# A nanobody against a Prevotellaceae lipocalin-like protein

The starting design was a 116-residue nanobody that rested all three of its CDR loops against a lipocalin-like domain-containing protein from Prevotellaceae.

Target: MKRWFLSILLTLACTCTWAQNTNEPFKGHLYNKEYKVYLHINFYQNNILIPGQELFGQVAGYFGADLDSRKWIFTNVTLKDNHTAALLVTNDYGSEDLEATLTAQPDGTFVFEQGKGSTIKFAIQRKWQKMPRRLVFVKQ

Starting nanobody: QLQLVESGGGLVQAGGSMRLSCAASGSVSVYPMGWHRQAPGKQRELVAAIFLQNTKYDDSVKGRFTISRDNTKNTVYLQMNSLKVEDTAVYYCARISMRTGEASYWGQGTQVTVSS

Predicted starting complex, target first:
Amino acid sequence: MKRWFLSILLTLACTCTWAQNTNEPFKGHLYNKEYKVYLHINFYQNNILIPGQELFGQVAGYFGADLDSRKWIFTNVTLKDNHTAALLVTNDYGSEDLEATLTAQPDGTFVFEQGKGSTIKFAIQRKWQKMPRRLVFVKQ
Amino acid sequence: QLQLVESGGGLVQAGGSMRLSCAASGSVSVYPMGWHRQAPGKQRELVAAIFLQNTKYDDSVKGRFTISRDNTKNTVYLQMNSLKVEDTAVYYCARISMRTGEASYWGQGTQVTVSS
Repeated sequence: MKRWFLSILLTLACTCTWAQNTNEPFKGHLYNKEYKVYLHINFYQNNILIPGQELFGQVAGYFGADLDSRKWIFTNVTLKDNHTAALLVTNDYGSEDLEATLTAQPDGTFVFEQGKGSTIKFAIQRKWQKMPRRLVFVKQ
Repeated sequence: QLQLVESGGGLVQAGGSMRLSCAASGSVSVYPMGWHRQAPGKQRELVAAIFLQNTKYDDSVKGRFTISRDNTKNTVYLQMNSLKVEDTAVYYCARISMRTGEASYWGQGTQVTVSS
């Protein structure tokens, strides 16, 4: 009786974790603690409002920072499959843009990789801080 | 160094139609774009804006004007129908900062004159 019960609990825990990450992975708030940066996204409904700029309507999401009010806007999203999205990204000044990818990993993390174009950066204490080419985010 | 060049303005009778074009030297697909106008003795005002699938219009032109774009030609349009004498102005194409709501780049403008 105890062995059978333990087997059921283990399989349910595994399926819940996998199903959550593979169902609609590109929806929510994703955080990188090291750099204090985040993604706020919904690539399925494209219903994200940019704080303070609601006049321009809804977007697929944005890349922001806790210590700088700038936003890098996801202006186009192509879902390549259930785990990979291709992005066009523009800063909220409309002066820089880049290609990027967001990949949902089996372990529940998300890899953001900057591609062709500018480098995502924020102004921290009056200095430019460039983001690494590759960043790992966790869902919150 | 984005360049914006407006065309299509001129003289039109009230009730008529006109289409303005804004040719850009670079991509406009991923940026907010707008048409502004400046009547004599007035401040320049936003008339219409387009960003992705979203459009906005000033109340004075809603239902009469339509903003659109052709990303393959890097061109933004303003279709103006049911024109009124009050629509007489210089019309400017602009790329708009999402952060400030103000234009980052301006065209040189095209005159629209609506006669009664």

CDR2 lay over the target loop around Phe56 and reached the strand bearing Thr75. CDR3 followed another target loop, from Asp92 to Gly94, and CDR1 touched both regions. Numbering is sequential along each chain and follows no antibody scheme. Every structure and effect on binding described here was computed by a predictive model, not measured.

## Around the target's Phe56 and Gly94

Round 1 changed the nanobody's asparagine 54 to aspartate, and the modelled interface improved greatly. In CDR2, the asparagine had lain against target Phe56 and Gly57 and hydrogen bonded to the backbone of Phe56 and Gln58, whereas the aspartate only grazed Phe56. Elsewhere, binder Val30 met target Thr90, and binder Arg95 settled against target Gly94. The local losses do not explain the result, though the nanobody may have seated better overall. This variant became the current lead.

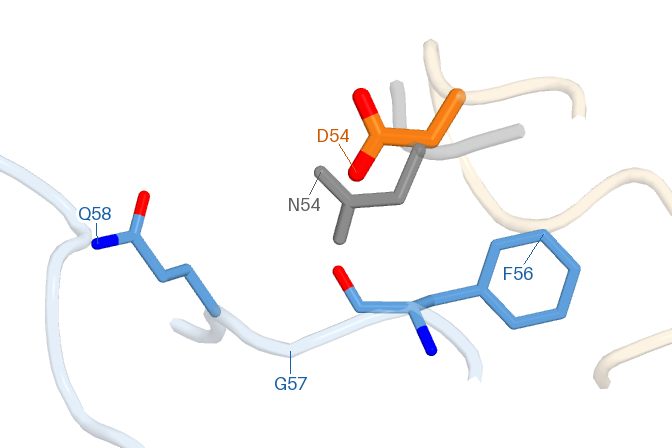
Asparagine 54 (gray) to aspartate (orange), with target Phe56, Gly57 and Gln58 in blue. These views use one predicted model apiece and draw its polar contacts as dashes; only those that persist from model to model count as bonds in the text.

In round 2, isoleucine 96 to tyrosine gave a poorer predicted binder and was dropped. This CDR3 isoleucine had leaned on target Leu55 in the current lead, while the tyrosine merely brushed Phe56, Tyr93 and Gly94. Binder Val30 picked up target Leu88, but Arg95 lost its packing against target Gly94. The larger ring apparently found no snug place.

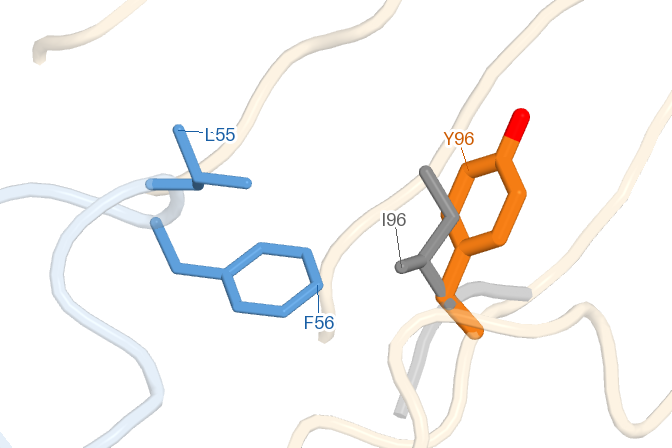
Isoleucine 96 to tyrosine, beside target Leu55 and Phe56.

Round 3, tyrosine 31 to aspartate, brought a large predicted loss. The CDR1 tyrosine had covered target Thr90, Gly94 and Asp97, hydrogen bonding to Asp97 and the Glu96 backbone. With aspartate, the nanobody could not be placed reliably, so there were no new contacts to interpret. Losing the ring and bringing a negative charge to an acidic patch may both have mattered.

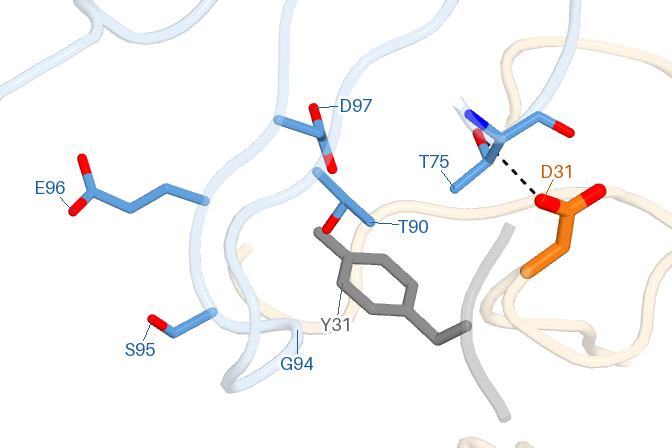
Tyrosine 31 to aspartate, with target Thr90, Gly94, Glu96 and Asp97.

With proline 32 to leucine, the round 4 variant outperformed the current lead in silico and replaced it. Both residues touched target Phe56 from CDR1, so the partner was unchanged. Leucine may have fitted the aromatic ring more fully, or removing proline may have relaxed the loop.

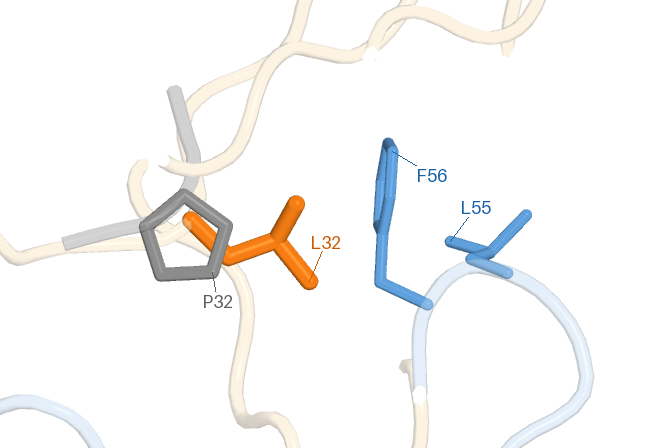
Proline 32 to leucine, near target Leu55 and Phe56.

## The target's Thr75 strand and the loops beside it

Round 5 combined valine 30 to asparagine with serine 104 to leucine, for a predicted gain. In CDR1, valine had rested on target Thr75 and Thr90. Asparagine stayed against Thr75 and hydrogen bonded to it, while its backbone bonded to Thr90. In CDR3, leucine gave up the serine's bond to the target's Tyr93 backbone but spread across both Tyr93 and Gly94, and binder Ser97 and Thr100 also made new contacts with Tyr93. This round alone could not apportion the credit, and both changes were carried forward.

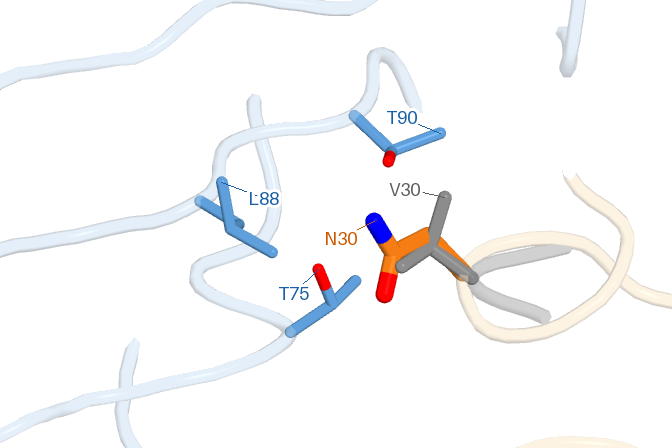
Valine 30 to asparagine, with target Thr75, Leu88 and Thr90.

Round 6 paired asparagine 30 to valine with serine 97 to asparagine, and the modelled interface deteriorated. Valine lacked the side-chain hydrogen bond to target Thr75. In CDR3, Asn97 still touched target Tyr93 but lost the serine's bond to its backbone, and binder Thr100 came away from that tyrosine. Neither change was kept.

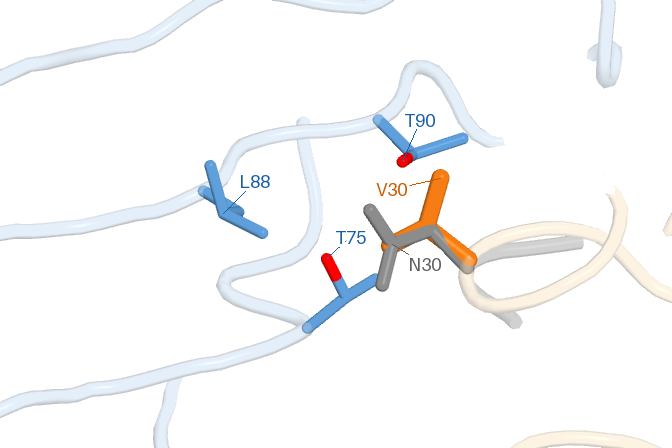
Asparagine 30 to valine, with target Thr75, Leu88 and Thr90.

Phenylalanine 51 to glutamine and aspartate 54 to asparagine, together in round 7, made a far poorer predicted binder. The CDR2 phenylalanine had bridged target Phe56 and Thr75, while glutamine only skimmed Phe56, Val59 and Ile73. Binder Asp54 by now lay against target Phe56 and bonded to the Gly57 backbone, and asparagine moved those contacts to Gly57 and Gln58. The pair put a polar group on a hydrophobic patch and undid round 1, so either could have contributed.

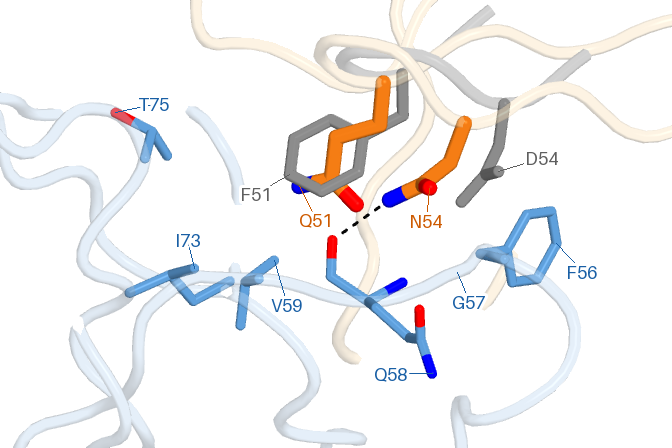
Phenylalanine 51 to glutamine and aspartate 54 to asparagine, with target Phe56 through Val59, Ile73 and Thr75.

## CDR3 along the target's Asp92 loop

Round 8 changed arginine 95 to asparagine and methionine 98 to threonine, at a large predicted loss. Asn95 kept a hydrogen bond to the target's Gly94 backbone. Thr98 kept the backbone pairing with target Asp92, but exchanged methionine's packing against Gln53 and Ile73 for hydrogen bonds to Gln53 and Asp92. Polar bonds from short side chains may not have replaced the surface that long ones buried, though the effects of the changes were not separated.

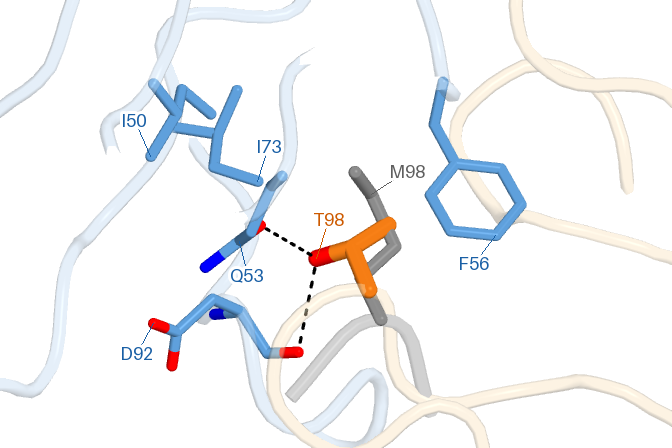
Methionine 98 to threonine, among target Gln53, Phe56, Ile73 and Asp92.

Arginine 99 to threonine underperformed in silico in round 9. The arginine had formed a salt bridge with target Asp92, paired with its backbone and hydrogen bonded to Ser69, despite lying near the target's positive Arg70. Threonine simply rested against Asp92. The lost polar interactions seemed to outweigh both the relief of charge repulsion and new bonds from binder Asn30 to target Thr90 and Asp97.

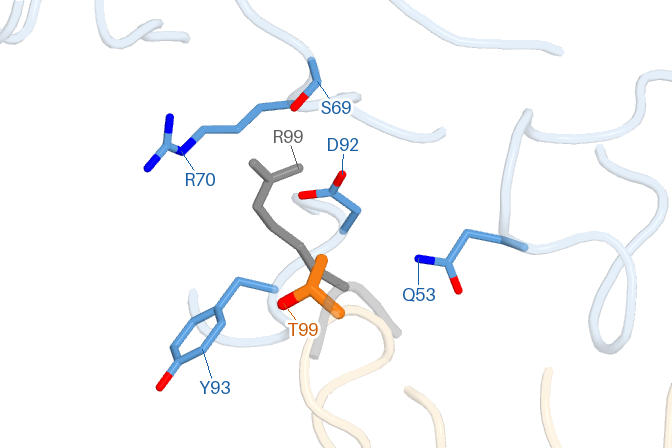
Arginine 99 to threonine, with target Ser69, Arg70, Asp92 and Tyr93.

## The target's Phe56, Ile73 and Thr75 patch

Round 10, phenylalanine 51 to tyrosine, left predicted binding about the same. The ring stayed on target Phe56 but left Thr75. Binder Tyr31 gained a bond to the target's Glu96 backbone, while contacts with target Thr90 and Leu55 thinned. The added hydroxyl appeared tolerable but offered no advantage, and the current lead kept phenylalanine.

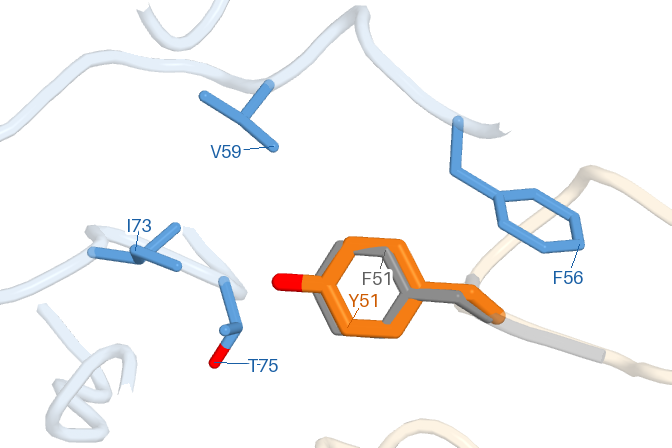
Phenylalanine 51 to tyrosine, with target Phe56, Val59, Ile73 and Thr75.

In round 11, phenylalanine 51 to leucine came with serine 97 to glycine, and the modelled interface deteriorated sharply. Leucine reached target Phe56 but not Thr75. Glycine lost the bond to the target's Tyr93 backbone and scarcely met that loop, where binder Thr100 and Leu104 also lost contacts. Thinner packing in CDR2, a more flexible CDR3, or both could have been responsible.

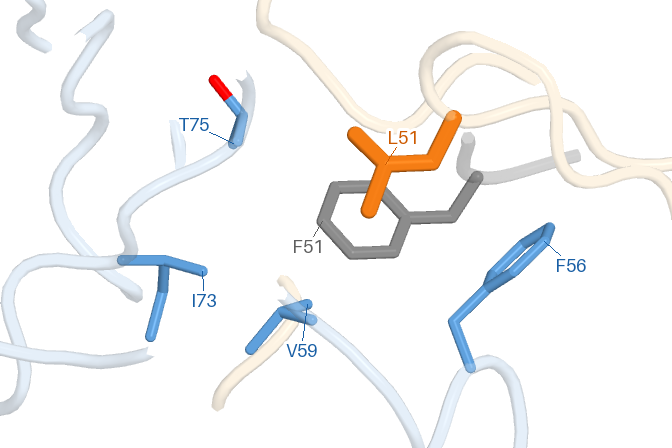
Phenylalanine 51 to leucine, with target Phe56, Val59, Ile73 and Thr75.

Leucine 52 to isoleucine, in round 12, performed on a par with the current lead in silico and was not adopted. Either isomer sat against target Thr75, suggesting that this CDR2 position cared little about where an aliphatic side chain branched.

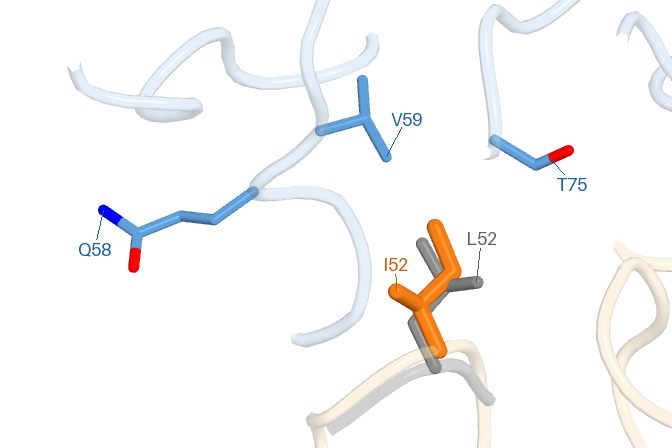
Leucine 52 to isoleucine, near target Gln58, Val59 and Thr75.

Round 13 changed methionine 98 to leucine, with no appreciable predicted gain or loss. Leucine preserved the backbone pairing with target Asp92 and the packing against Gln53, to which its backbone now also bonded. It no longer reached Ile73, and binder Phe51 slipped off target Thr75. A similarly sized hydrophobic residue seemed sufficient, and methionine stayed.

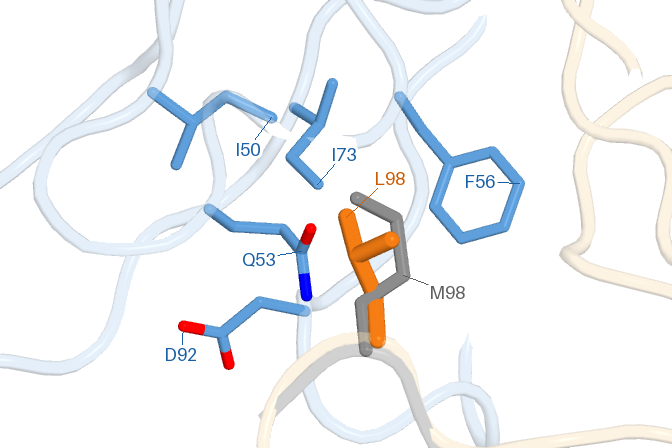
Methionine 98 to leucine, among target Gln53, Phe56, Ile73 and Asp92.

Round 14, leucine 52 to tyrosine, produced a much poorer predicted binder. Tyrosine kept the contact with target Thr75 and added Asn76, while binder Asn30 gained target Leu88. These contacts do not account for the loss, although the ring may have been too bulky to sit comfortably.

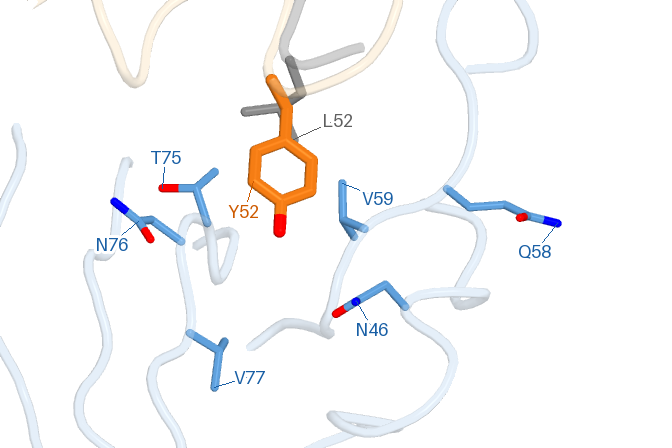
Leucine 52 to tyrosine, with target residues including Val59, Thr75 and Asn76.

Round 15 joined phenylalanine 51 to isoleucine with leucine 52 to asparagine, and the variant underperformed badly in silico. Ile51 still touched target Phe56 and Thr75, while Asn52 replaced nonpolar contact with hydrogen bonds to the Thr75 side chain and backbone. Despite some gains elsewhere, binder Asn30, Ala49 and Asp54 lost contacts with target Thr75, Phe56 and Gly57, respectively. An amide must shed water to bond at an interface, which may have been a poor trade, but the missing ring could equally have mattered.

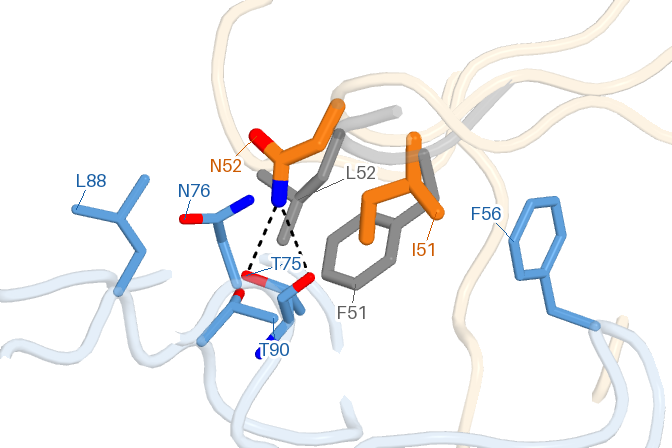
Phenylalanine 51 to isoleucine and leucine 52 to asparagine, with the old binder laid onto the new pose near target Phe56, Thr75 and Asn76.

## Across the target's Thr90, Gly94 and Phe56

Round 16 changed asparagine 30 to valine alone, and the modelled interface held about level, so asparagine stayed. Valine lost the hydrogen bond to target Thr75 but nestled against Thr75 and Leu88, and its backbone still bonded to Thr90. By inference, leucine at binder position 104 had supplied most of the gain in round 5, and asparagine at 97 most of the loss in round 6.

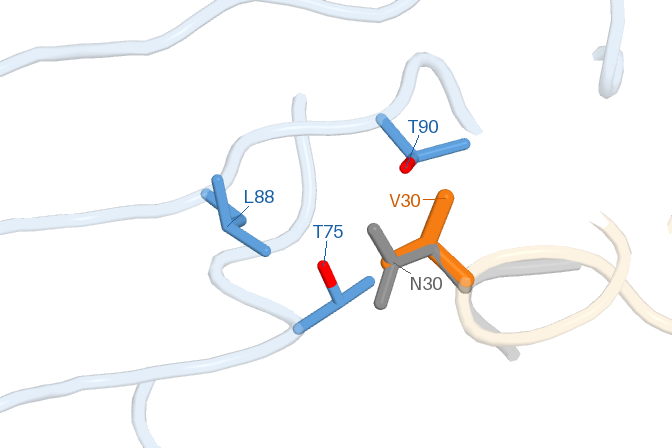
Asparagine 30 to valine, beside target Thr75, Leu88 and Thr90.

Arginine 95 to aspartate, in round 17, caused a large predicted loss. Arginine had donated a hydrogen bond to the target's Gly94 backbone, which a carboxylate cannot do, and the aspartate hardly reached that residue. Binder Lys56 also lost its bond to the target's Leu55 backbone. A negative charge probably also suited poorly a target stretch carrying Asp92, Glu96 and Asp97.

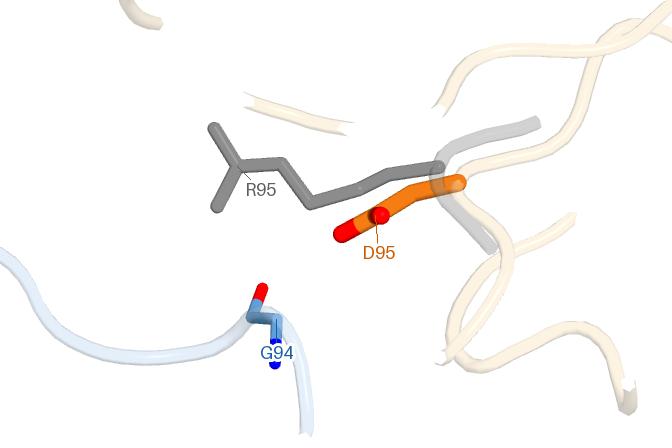
Arginine 95 to aspartate, opposite target Gly94.

Round 18 changed phenylalanine 51 to methionine and serine 97 to methionine, giving a far poorer predicted binder. Met51 left target Phe56 and made only glancing contact with Thr75, and binder Ala49 and Asp54 came off Phe56 too. Met97 touched target Tyr93 but lacked the hydroxyl to bond to its backbone. Both regions suffered, so neither change could take the blame alone.

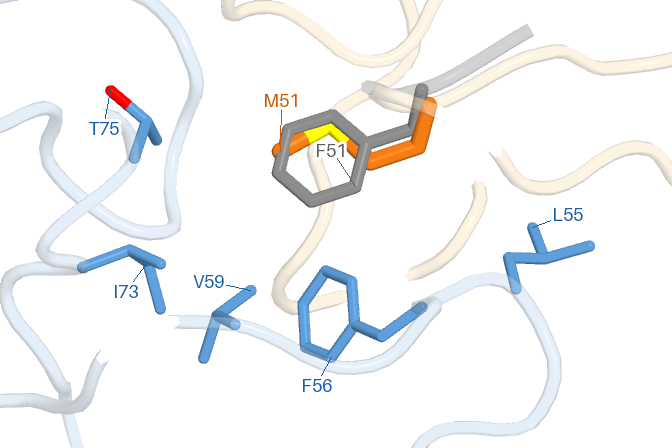
Phenylalanine 51 to methionine, with target Leu55, Phe56, Val59, Ile73 and Thr75.

## The interface as a whole

The best design overall was the one from round 5, a far better predicted binder than the start. It carried valine 30 to asparagine, proline 32 to leucine, asparagine 54 to aspartate and serine 104 to leucine.

Final nanobody: QLQLVESGGGLVQAGGSMRLSCAASGSVSNYLMGWHRQAPGKQRELVAAIFLQDTKYDDSVKGRFTISRDNTKNTVYLQMNSLKVEDTAVYYCARISMRTGEALYWGQGTQVTVSS

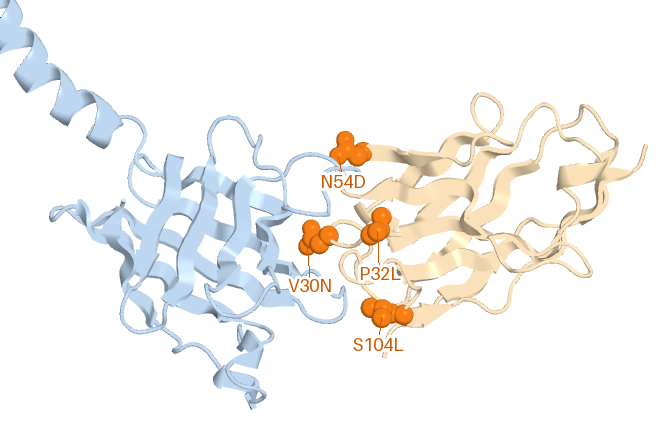
The final complex, with the target pale blue, the nanobody pale orange and the side chains that differ from the start as orange spheres.

The predictions favored a hydrophobic cover over target Phe56 and Thr75. On the binder, that meant leucine at 32, phenylalanine or tyrosine at 51, and leucine or isoleucine at 52, with aspartate preferred to asparagine nearby at 54. Every variant without a ring at 51 fared far worse, although each carried a second change. Position 30 accepted either asparagine or valine.

Along the target's acidic stretch from Asp92 to Asp97, the predictions favored a binder with tyrosine at 31, arginines at 95 and 99, and a small hydrogen-bonding serine at 97. Nonpolar side chains completed that side, with isoleucine at 96, methionine or leucine at 98, and leucine at 104 over target Tyr93.

They disfavored aspartate at binder positions 31 and 95, tyrosine at 52 and 96, and threonine at 99. Variants that traded nonpolar packing for extra hydrogen bonds at 52 or 98 also fared poorly, though only in paired changes. Overall, the predictions favored keeping the target's hydrophobic patch covered and meeting its acidic loop with hydrogen-bond donors and positive charge.